# A minibinder against a Psychrobacter helix-turn-helix regulator

The target's only tryptophan lay in the binding site, on a largely helical surface where leucines and aromatic rings mixed with charged side chains. The protein was a helix-turn-helix transcriptional regulator from Psychrobacter, and the binder was 65 residues long. All structures and effects on binding described here were computed, not measured in a laboratory.

Target sequence: MSNSSSIQSVHLKRIEHYVYLHLENPALTPAMVAAACHISVRYLHKLFAELPYSFSEWVKELRLKQANHILKTKSYVTIDEVAHRVGYGDQGYFSRIYKQHFGYTPRDTPSTSTSTSTSTSTR

Starting binder: QSPLARFLNYYVFFKFIDIKDKVRESGASKEEAKKYAKEFYKETGDEELYLILLEELLKIVKENQ

In silico complex, binder last:
Amino acid sequence: MSNSSSIQSVHLKRIEHYVYLHLENPALTPAMVAAACHISVRYLHKLFAELPYSFSEWVKELRLKQANHILKTKSYVTIDEVAHRVGYGDQGYFSRIYKQHFGYTPRDTPSTSTSTSTSTSTR
Amino acid sequence: QSPLARFLNYYVFFKFIDIKDKVRESGASKEEAKKYAKEFYKETGDEELYLILLEELLKIVKENQ
């Protein structure tokens, strides 16, 4: 009865897989994803109309969450390296939207790379 | 879980990027990369994403040589 729902789910899964693989590409666009998934750009945006974010908002969310994850778990990377790794070519822009999203700058991100914080034995 | 739930749950996403980063940073062997991809499949059940991850990991291994 909901064949269109099942078809929509298949396309969303394909979009998800493609975006995961290509997230670091700053040229990632709805057109590129739609072409790779063999759908129109119009249909791609229609699929996202049922979601709480647009395609571009979702990609931004993934990139920022990946950057936050990297900064929390790795101490050796620079902010510029993180920005480029998650698909942003402009560190200044990246830092601004990162702070807007998380409430702290990339530099001020609380780190979890100090692996001994949970079992400092004093017994 | 449904595709919509996955868009709201980043568990699979974080496992995917953690494995890629581990292979890139550690200089993992071809066999280690295959092992990590298989473990990803066992945890997520997503065969298509497993094959995508495996192909990407093998590319990273080759680039690291």
């Amino acid at each position: 009865m909901s064949n269109s729902s099942s078809i929509q789910s298949v396309h969303l899964k394909r979009i998800e897989h493609y975006v995961y693989l290509h997230l670091e590409n700053p040229a990632l666009t709805p057109a590129m994803v739609a072409a790779a998934c063999h759908i129109s750009v119009r249909y791609l945006h229609k699929l996202f109309a049922e979601l709480p974010y647009s395609f571009s908002e979702w990609v931004k969310e993934l990139r920022l969450k990946q950057a936050n994850h990297i900064l929390k778990t790795k101490s050796y990377v620079t902010i510029d390296e993180v920005a480029h790794r998650v698909g942003y070519g402009d560190q200044g822009y990246f830092s601004r939207i990162y702070k807007q999203h998380f409430g702290y700058t990339p530099r001020d991100t609380p780190s979890t790379s100090t692996s001994t914080s949970t079992s400092t034995s004093t017994r | 879980q449904s595709p919509l739930a996955r868009f709201l749950n980043y568990y699979v996403f974080f496992k995917f990027i953690d494995i890629k980063d581990k292979v890139r940073e550690s200089g993992a062997s071809k066999e280690e990369a295959k092992k990590y991809a298989k473990e990803f499949y066992k945890e997520t059940g997503d065969e298509e994403l497993y094959l995508i991850l495996l192909e990407e990991l093998l590319k990273i291994v080759k680039e690291n040589q």

Each candidate was built on the best design so far, called the reference, and compared with it. Substituted residues always belong to the binder, and their contact partners to the target.

## Helix 1 and the adjoining loop

The first candidate carried P3I, replacing a helix 1 proline that only grazed target Ser9. It outperformed the starting design in silico by a wide margin and became the reference. Ile3 lay against Ser9, Leu12, Lys13 and Glu16, suggesting that the larger, branched side chain covered surface that proline had left exposed.

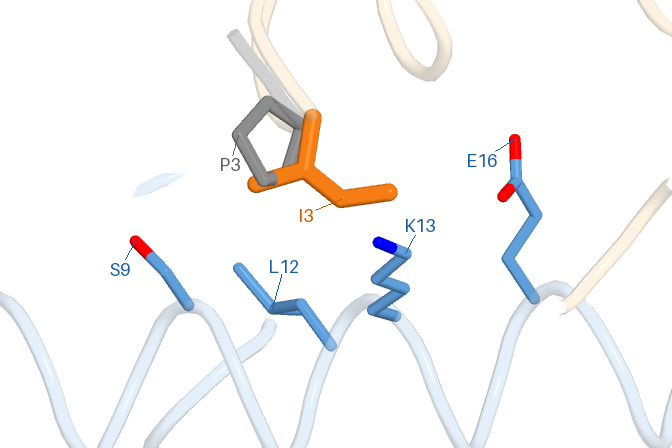
P3I beside target Ser9, Leu12, Lys13 and Glu16, with the old side chain gray, the new one orange and target residues blue. Each close-up shows one of several predicted models, with close polar atoms joined by dashes; the text goes by what most predictions agree on, which may be fewer bonds.

F7M and Y10F came together. Phe7 had touched target Leu12, Glu16, Phe48, Leu51 and Trp58, while loop residue Tyr10 had met Glu61, Leu62 and Lys65. The pair was predicted to be advantageous and was kept. Met7 held the same packing partners, and Phe10 added Tyr53 and Trp58 in this model. A flexible methionine or a less polar ring may have fitted better, but neither was tested alone.

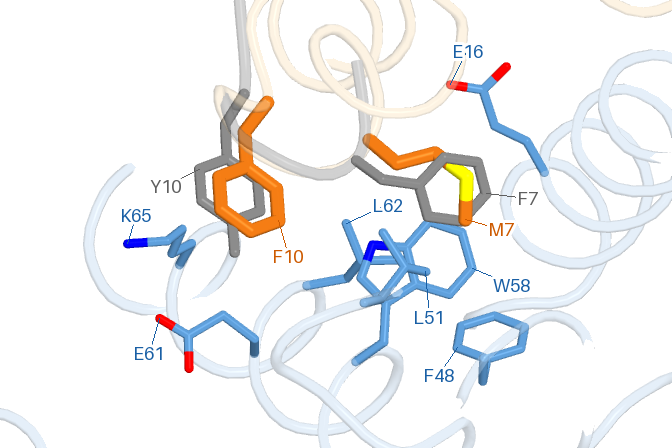
F7M and Y10F among target Phe48, Leu51, Trp58, Glu61, Leu62 and Lys65.

L4M changed a helix 1 leucine resting on target Leu12 and Leu51. This candidate came out ahead in the prediction and took over as reference. Met4 retained both partners and reached Glu50, probably through its greater length.

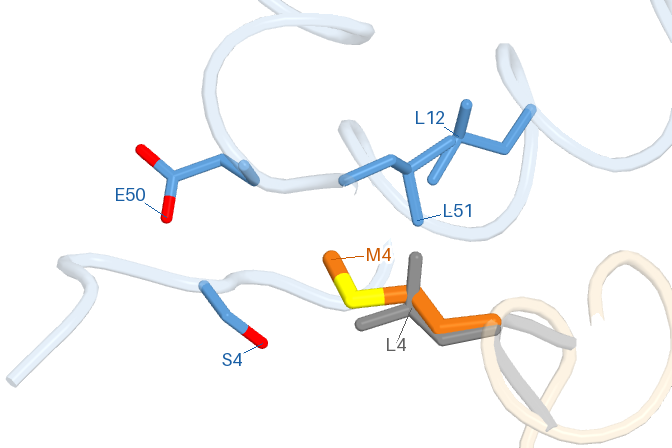
L4M near target Leu12, Glu50 and Leu51.

## Around target His17, Tyr20 and Leu21

In helix 4, L49S replaced a leucine lying against target His17 and Tyr20. It was predicted to be severely damaging. Ser49 made no lasting contact, and binder Asp46 lost its hydrogen bond to His17. Serine was probably too small and polar to cover the two rings.

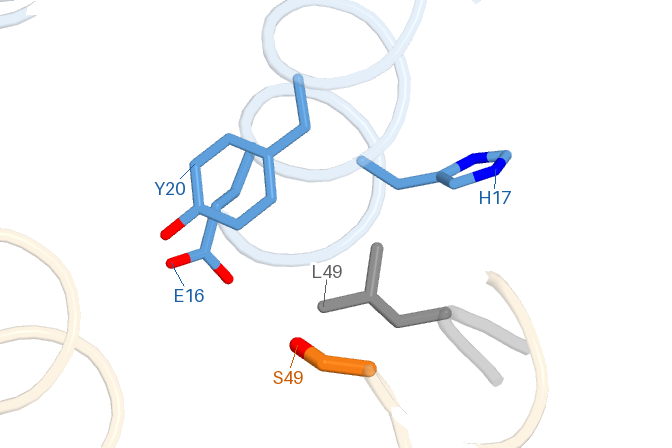
L49S with target Glu16, His17 and Tyr20.

K20R altered a helix 2 lysine with no consistent partner, while E56D shortened a helix 4 glutamate touching target Leu21. The pair was predicted to be harmless but offered no gain, so it was not kept. Arg20 formed a salt bridge with Glu24 and a hydrogen bond to the Tyr20 backbone, and Asp56 stayed on Leu21. The new polar contacts may only have repaid the cost of shedding water.

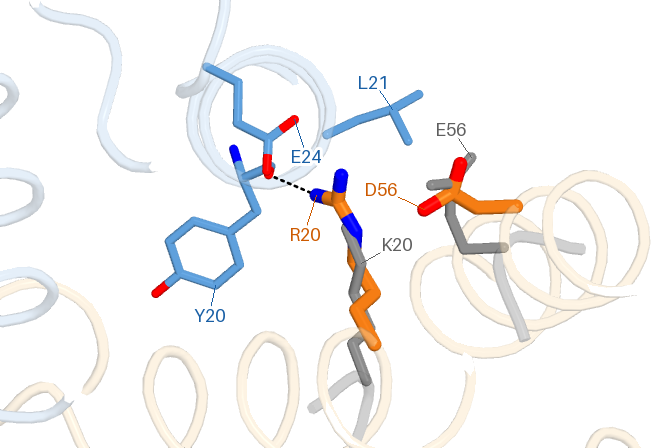
K20R and E56D beside target Tyr20, Leu21 and Glu24.

## The nonpolar face and its rim

The next candidate combined L8S, F10W and I17T. Leu8 in helix 1 had covered target Leu51, Pro52 and Tyr53; Phe10 had met Glu61, Leu62 and Lys65; Ile17 in helix 2 had touched Gln66. The set was computed to be strongly unfavorable. Trp10 reached Tyr53 and Trp58, and Thr17 hydrogen-bonded to Gln66, but Ser8 merely brushed Pro52. Lost packing at position 8 was one plausible cause.

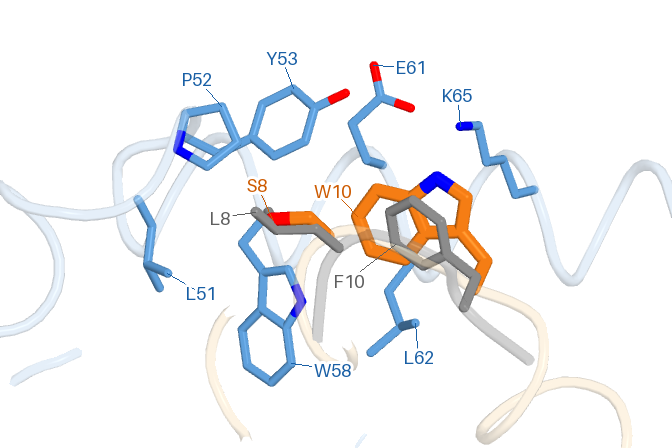
F10W and L8S with target Leu51, Pro52, Tyr53, Trp58 and Leu62.

I3V trimmed the isoleucine on target Ser9, Leu12, Lys13 and Glu16, and D21A replaced a helix 2 aspartate paired with Arg85. The candidate came out far behind in the prediction. It could not be placed reliably on the target, so contacts could not explain the result.

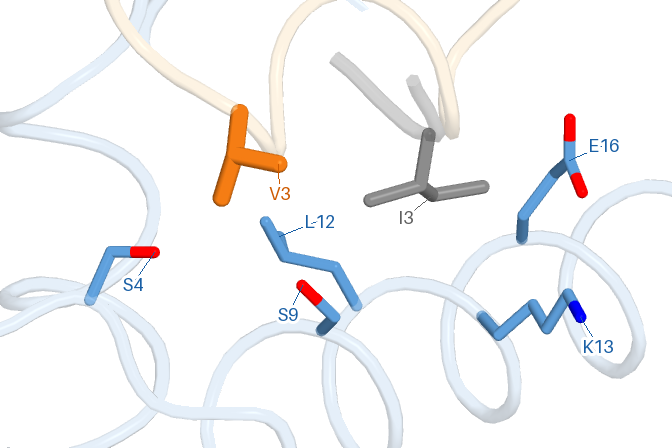
I3V, laid onto the earlier design's pose, near target Ser9, Leu12, Lys13 and Glu16.

R24W replaced a helix 2 arginine near the like-charged target Arg85, while L49Q changed the leucine on His17 and Tyr20. Together they underperformed badly in silico. Trp24 hardly reached Arg85, and Gln49 kept His17 but lost Tyr20. As with serine, the result suggested a need for nonpolar bulk at position 49, although Trp24 may have contributed.

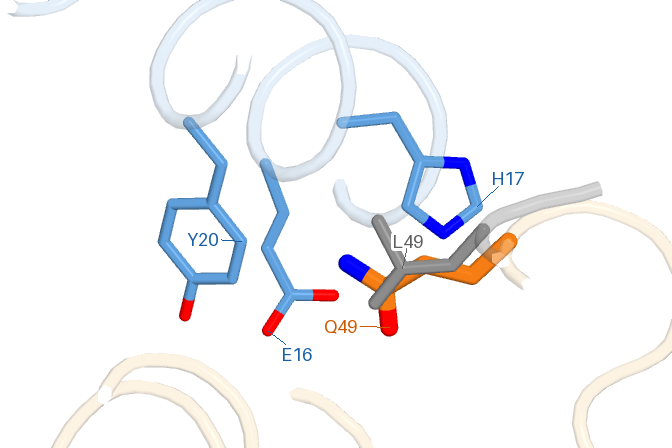
L49Q beside target Glu16, His17 and Tyr20.

K20R and E56D returned with I52V, which shortened a helix 4 isoleucine touching target His17 and Leu21. The combination was predicted to be tolerated, and the reference stood. Val52 and Asp56 both touched Leu21, while Arg20 only skimmed Tyr20 and Leu21. The contact from position 52 to His17 appeared dispensable in this setting.

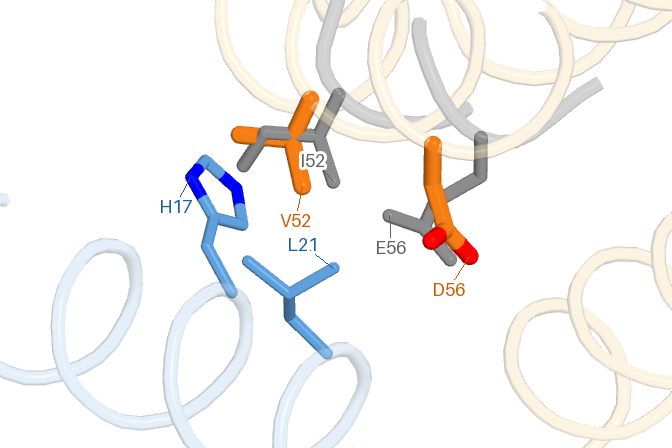
I52V and E56D with target His17 and Leu21.

I3A, L8Q and I17M changed the residues facing, respectively, the target's Leu12 patch, its Leu51–Tyr53 loop and Gln66. They were predicted to be very harmful. Ala3 retained only Leu12, and Gln8 exchanged packing against Tyr53 for a backbone hydrogen bond. Met17 added Tyr20 and Leu23, so the helix 1 losses seemed the likelier cause.

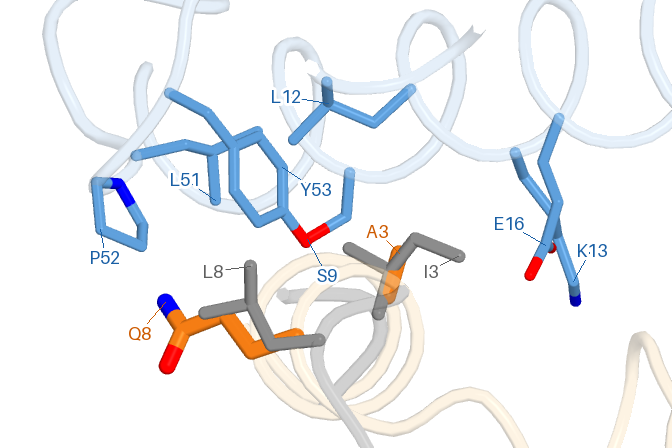
I3A and L8Q among target Ser9, Leu12, Leu51, Pro52 and Tyr53.

## Polar contacts and their neighbors

D18L and D46G removed aspartates, in helix 2 and a loop, that hydrogen-bonded to target His69 and His17 respectively; L49F enlarged the leucine on His17 and Tyr20. This candidate fell far behind in the prediction. No dependable binding geometry emerged, leaving lost hydrogen bonds and crowding as unseparated possibilities.

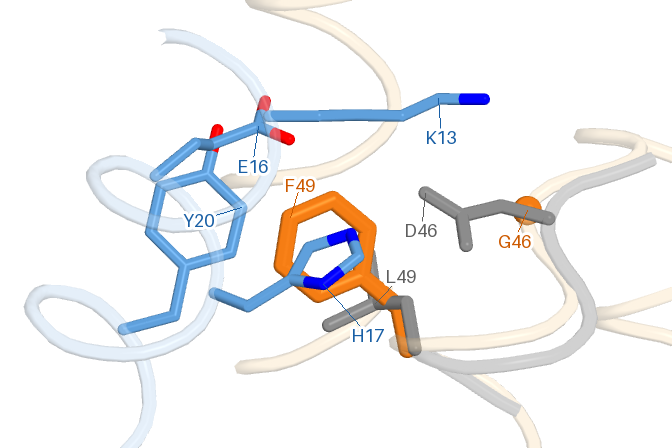
L49F and D46G, laid onto the earlier design's pose, near target Glu16, His17 and Tyr20.

R6Q neutralized the helix 1 arginine that formed a salt bridge with target Glu16. On its own, it was computed to be highly unfavorable. The binder's placement became uncertain, suggesting that the charge pair helped to locate helix 1.

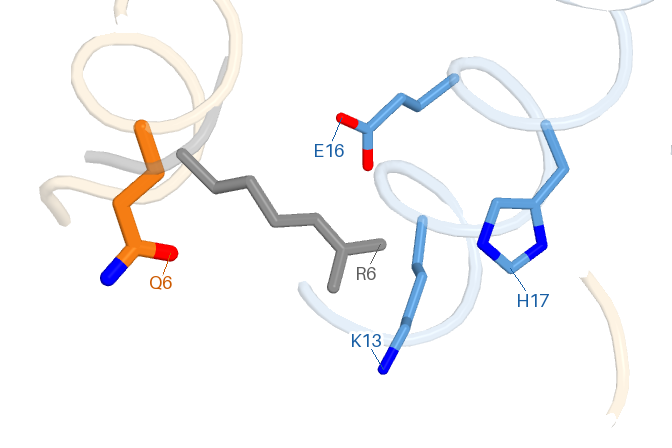
R6Q with target Lys13, Glu16 and His17.

M4D, F13V and R24D were tried together. Met4 had touched target Leu12, Glu50 and Leu51; Phe13 in helix 2 had sat among Tyr20, Leu23, Leu62 and Gln66; Arg24 had been near Arg85. The candidate greatly underperformed in silico and gave no trustworthy complex. Charging position 4 or removing the ring at 13 could have disrupted packing, but neither was isolated.

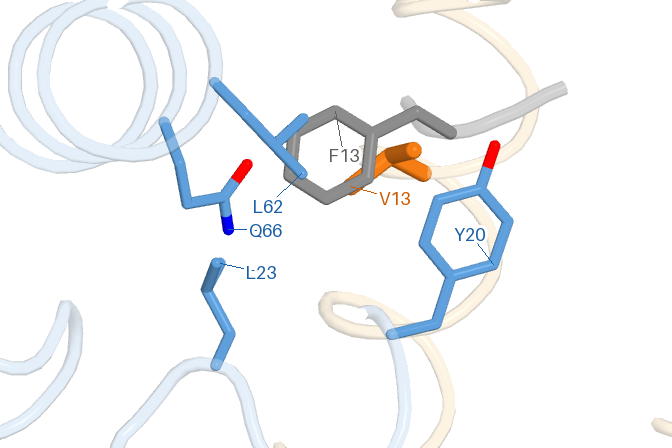
F13V among target Tyr20, Leu23, Leu62 and Gln66.

## The target's Leu51–Tyr53 loop

L8F enlarged the leucine on target Leu51, Pro52 and Tyr53, while E25R reversed a helix 2 charge paired with Lys74. The pair was predicted to be heavily damaging. Phe8 kept those partners and added Trp58, but Arg25 lost the salt bridge and approached Arg85. Repulsion was a reasonable explanation, though a poor fit of the ring remained possible.

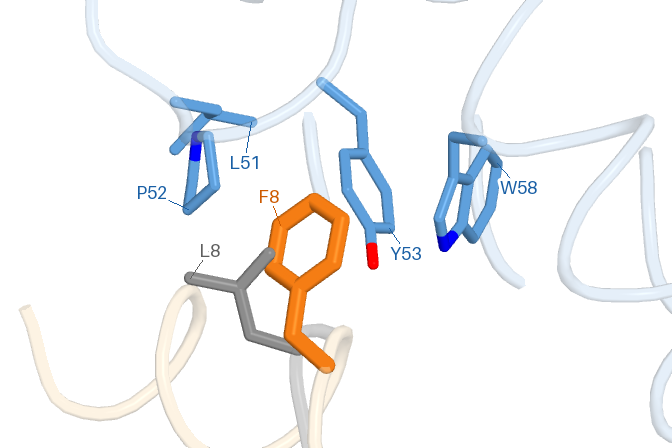
L8F against target Leu51, Pro52, Tyr53 and Trp58.

L8M alone replaced the same loop-facing leucine. It came out about level in the prediction and was not adopted. Met8 touched Leu51 and Pro52 but not Tyr53, while binder Met7 picked up Leu51, perhaps an even exchange.

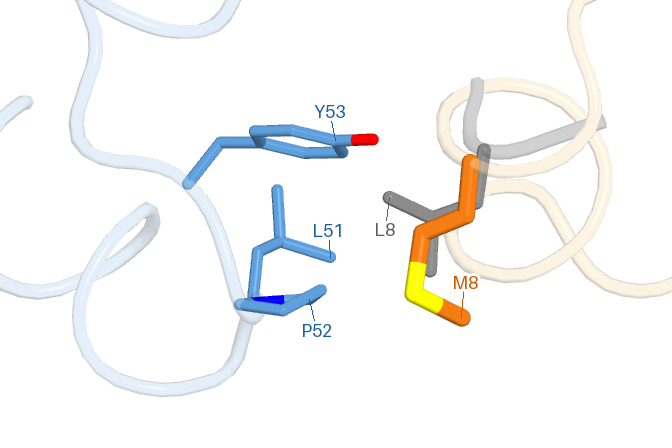
L8M beside target Leu51, Pro52 and Tyr53.

## Contacts across helices 1, 2 and 4

F14E put an acid in place of the helix 2 ring lying on target Lys65 and His69. It was computed to be unfavorable. Glu14 hydrogen-bonded to His69 but lost Lys65, which suggested that broad packing was worth more here than a polar bond.

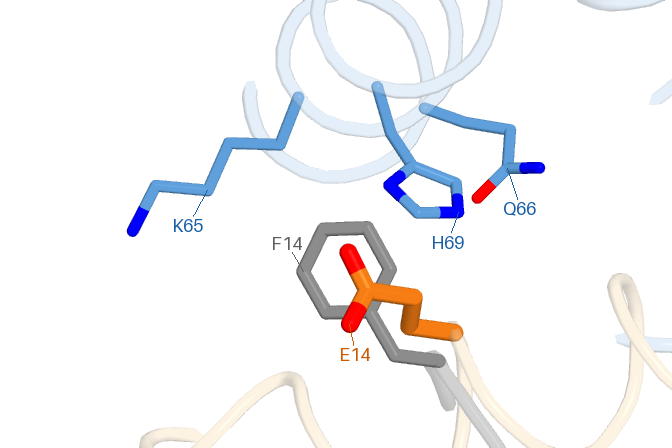
F14E with target Lys65, Gln66 and His69.

E56Y exchanged the helix 4 glutamate on target Leu21 for an aromatic residue. The candidate underperformed in silico. Tyr56 still touched only Leu21, and the contacts offered no clear explanation.

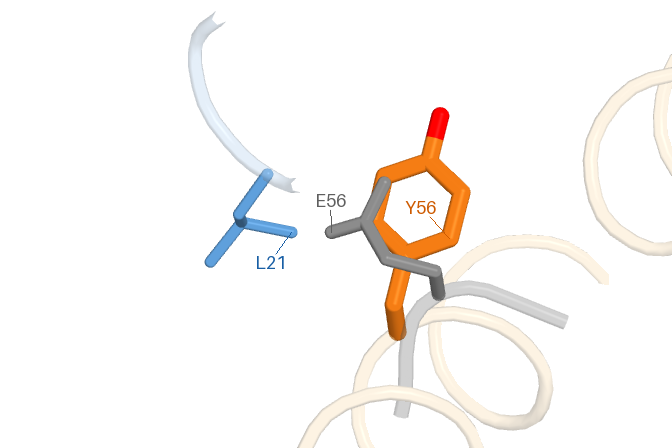
E56Y next to target Leu21.

R6F placed a nonpolar ring where arginine had paired with target Glu16. It was predicted to be very harmful. As with glutamine, no reliable arrangement was found, consistent with a need for positive charge that bulk could not meet.

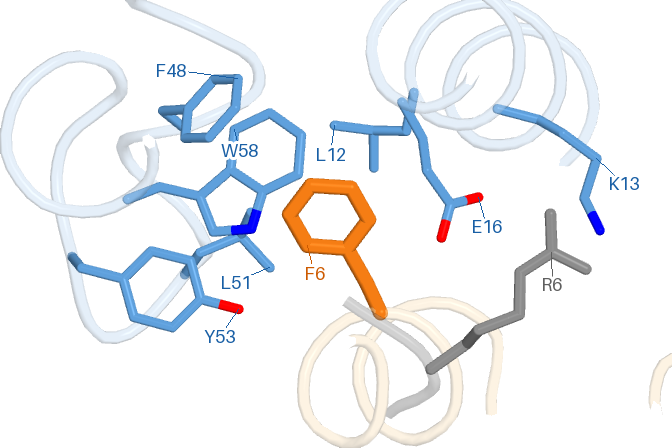
R6F near target Leu12, Lys13, Glu16 and Trp58.

L8M, I17M and E25D were combined at positions that had touched the target's Leu51–Tyr53 loop, Gln66 and Lys74, respectively. The candidate came out ahead in the prediction and became the reference. Met8 met Pro52, Tyr53 and Trp58, and Met17 spanned Tyr20, Leu23 and Gln66. Asp25 hydrogen-bonded to Tyr76 and paired with Arg85, while binder Lys20 gained a salt bridge to target Glu24. Since L8M alone had been neutral, the gain probably involved Met17, Asp25 or the combination.

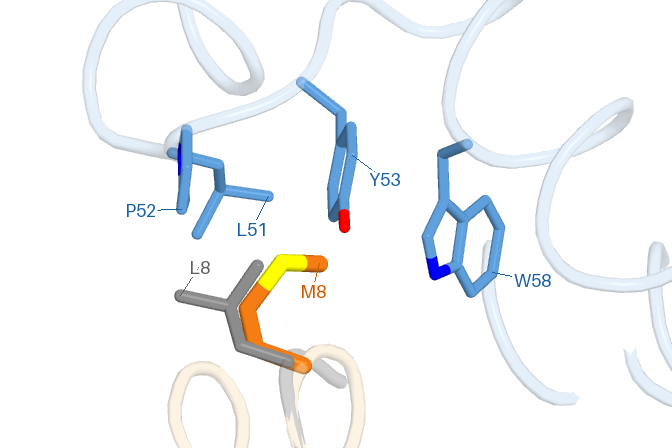
L8M with target Leu51, Pro52, Tyr53 and Trp58.

## The whole interface

That last candidate was the best overall. Carrying P3I, L4M, F7M, L8M, Y10F, I17M and E25D, it far outperformed the starting binder in silico, with a confidently predicted interface.

Final binder: QSIMARMMNFYVFFKFMDIKDKVRDSGASKEEAKKYAKEFYKETGDEELYLILLEELLKIVKENQ

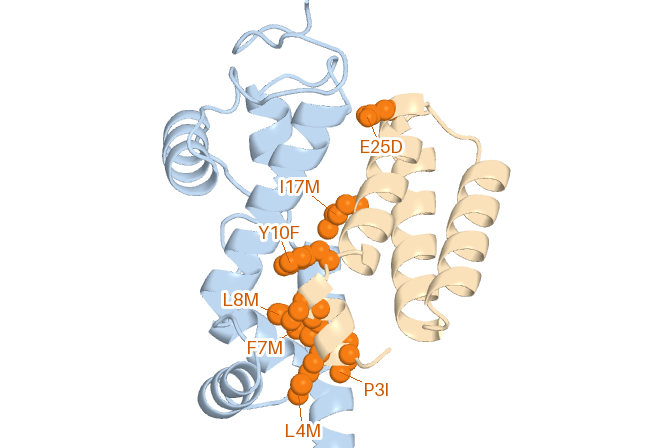
The final complex, with the target pale blue, the binder pale orange and side chains that differ from the start as orange spheres.

The predictions favored substantial nonpolar side chains over the target's Leu12, Leu51 and Trp58 surface. Binder Ile3 and Met4 were supported individually, Met7 and Phe10 as a pair, and position 8 accepted leucine or methionine. Binder Leu49 on target His17 and Tyr20, and binder Phe14 on target Lys65 and His69, were each preferred to a polar replacement. Binder Phe13 and Met17 covered target Tyr20, Leu23 and Gln66, though their contributions were never isolated.

Among charges, the predictions most clearly favored binder Arg6 opposite target Glu16. Evidence for acids at positions 21 and 25, facing target Lys74 and Arg85, came only from combined substitutions. The modelled results argued against neutralizing position 6, making 14 or 49 polar, or placing tyrosine at 56. Less directly, they discouraged shrinking positions 3 or 13, polar residues at 4 or 8, and a positive charge at 25.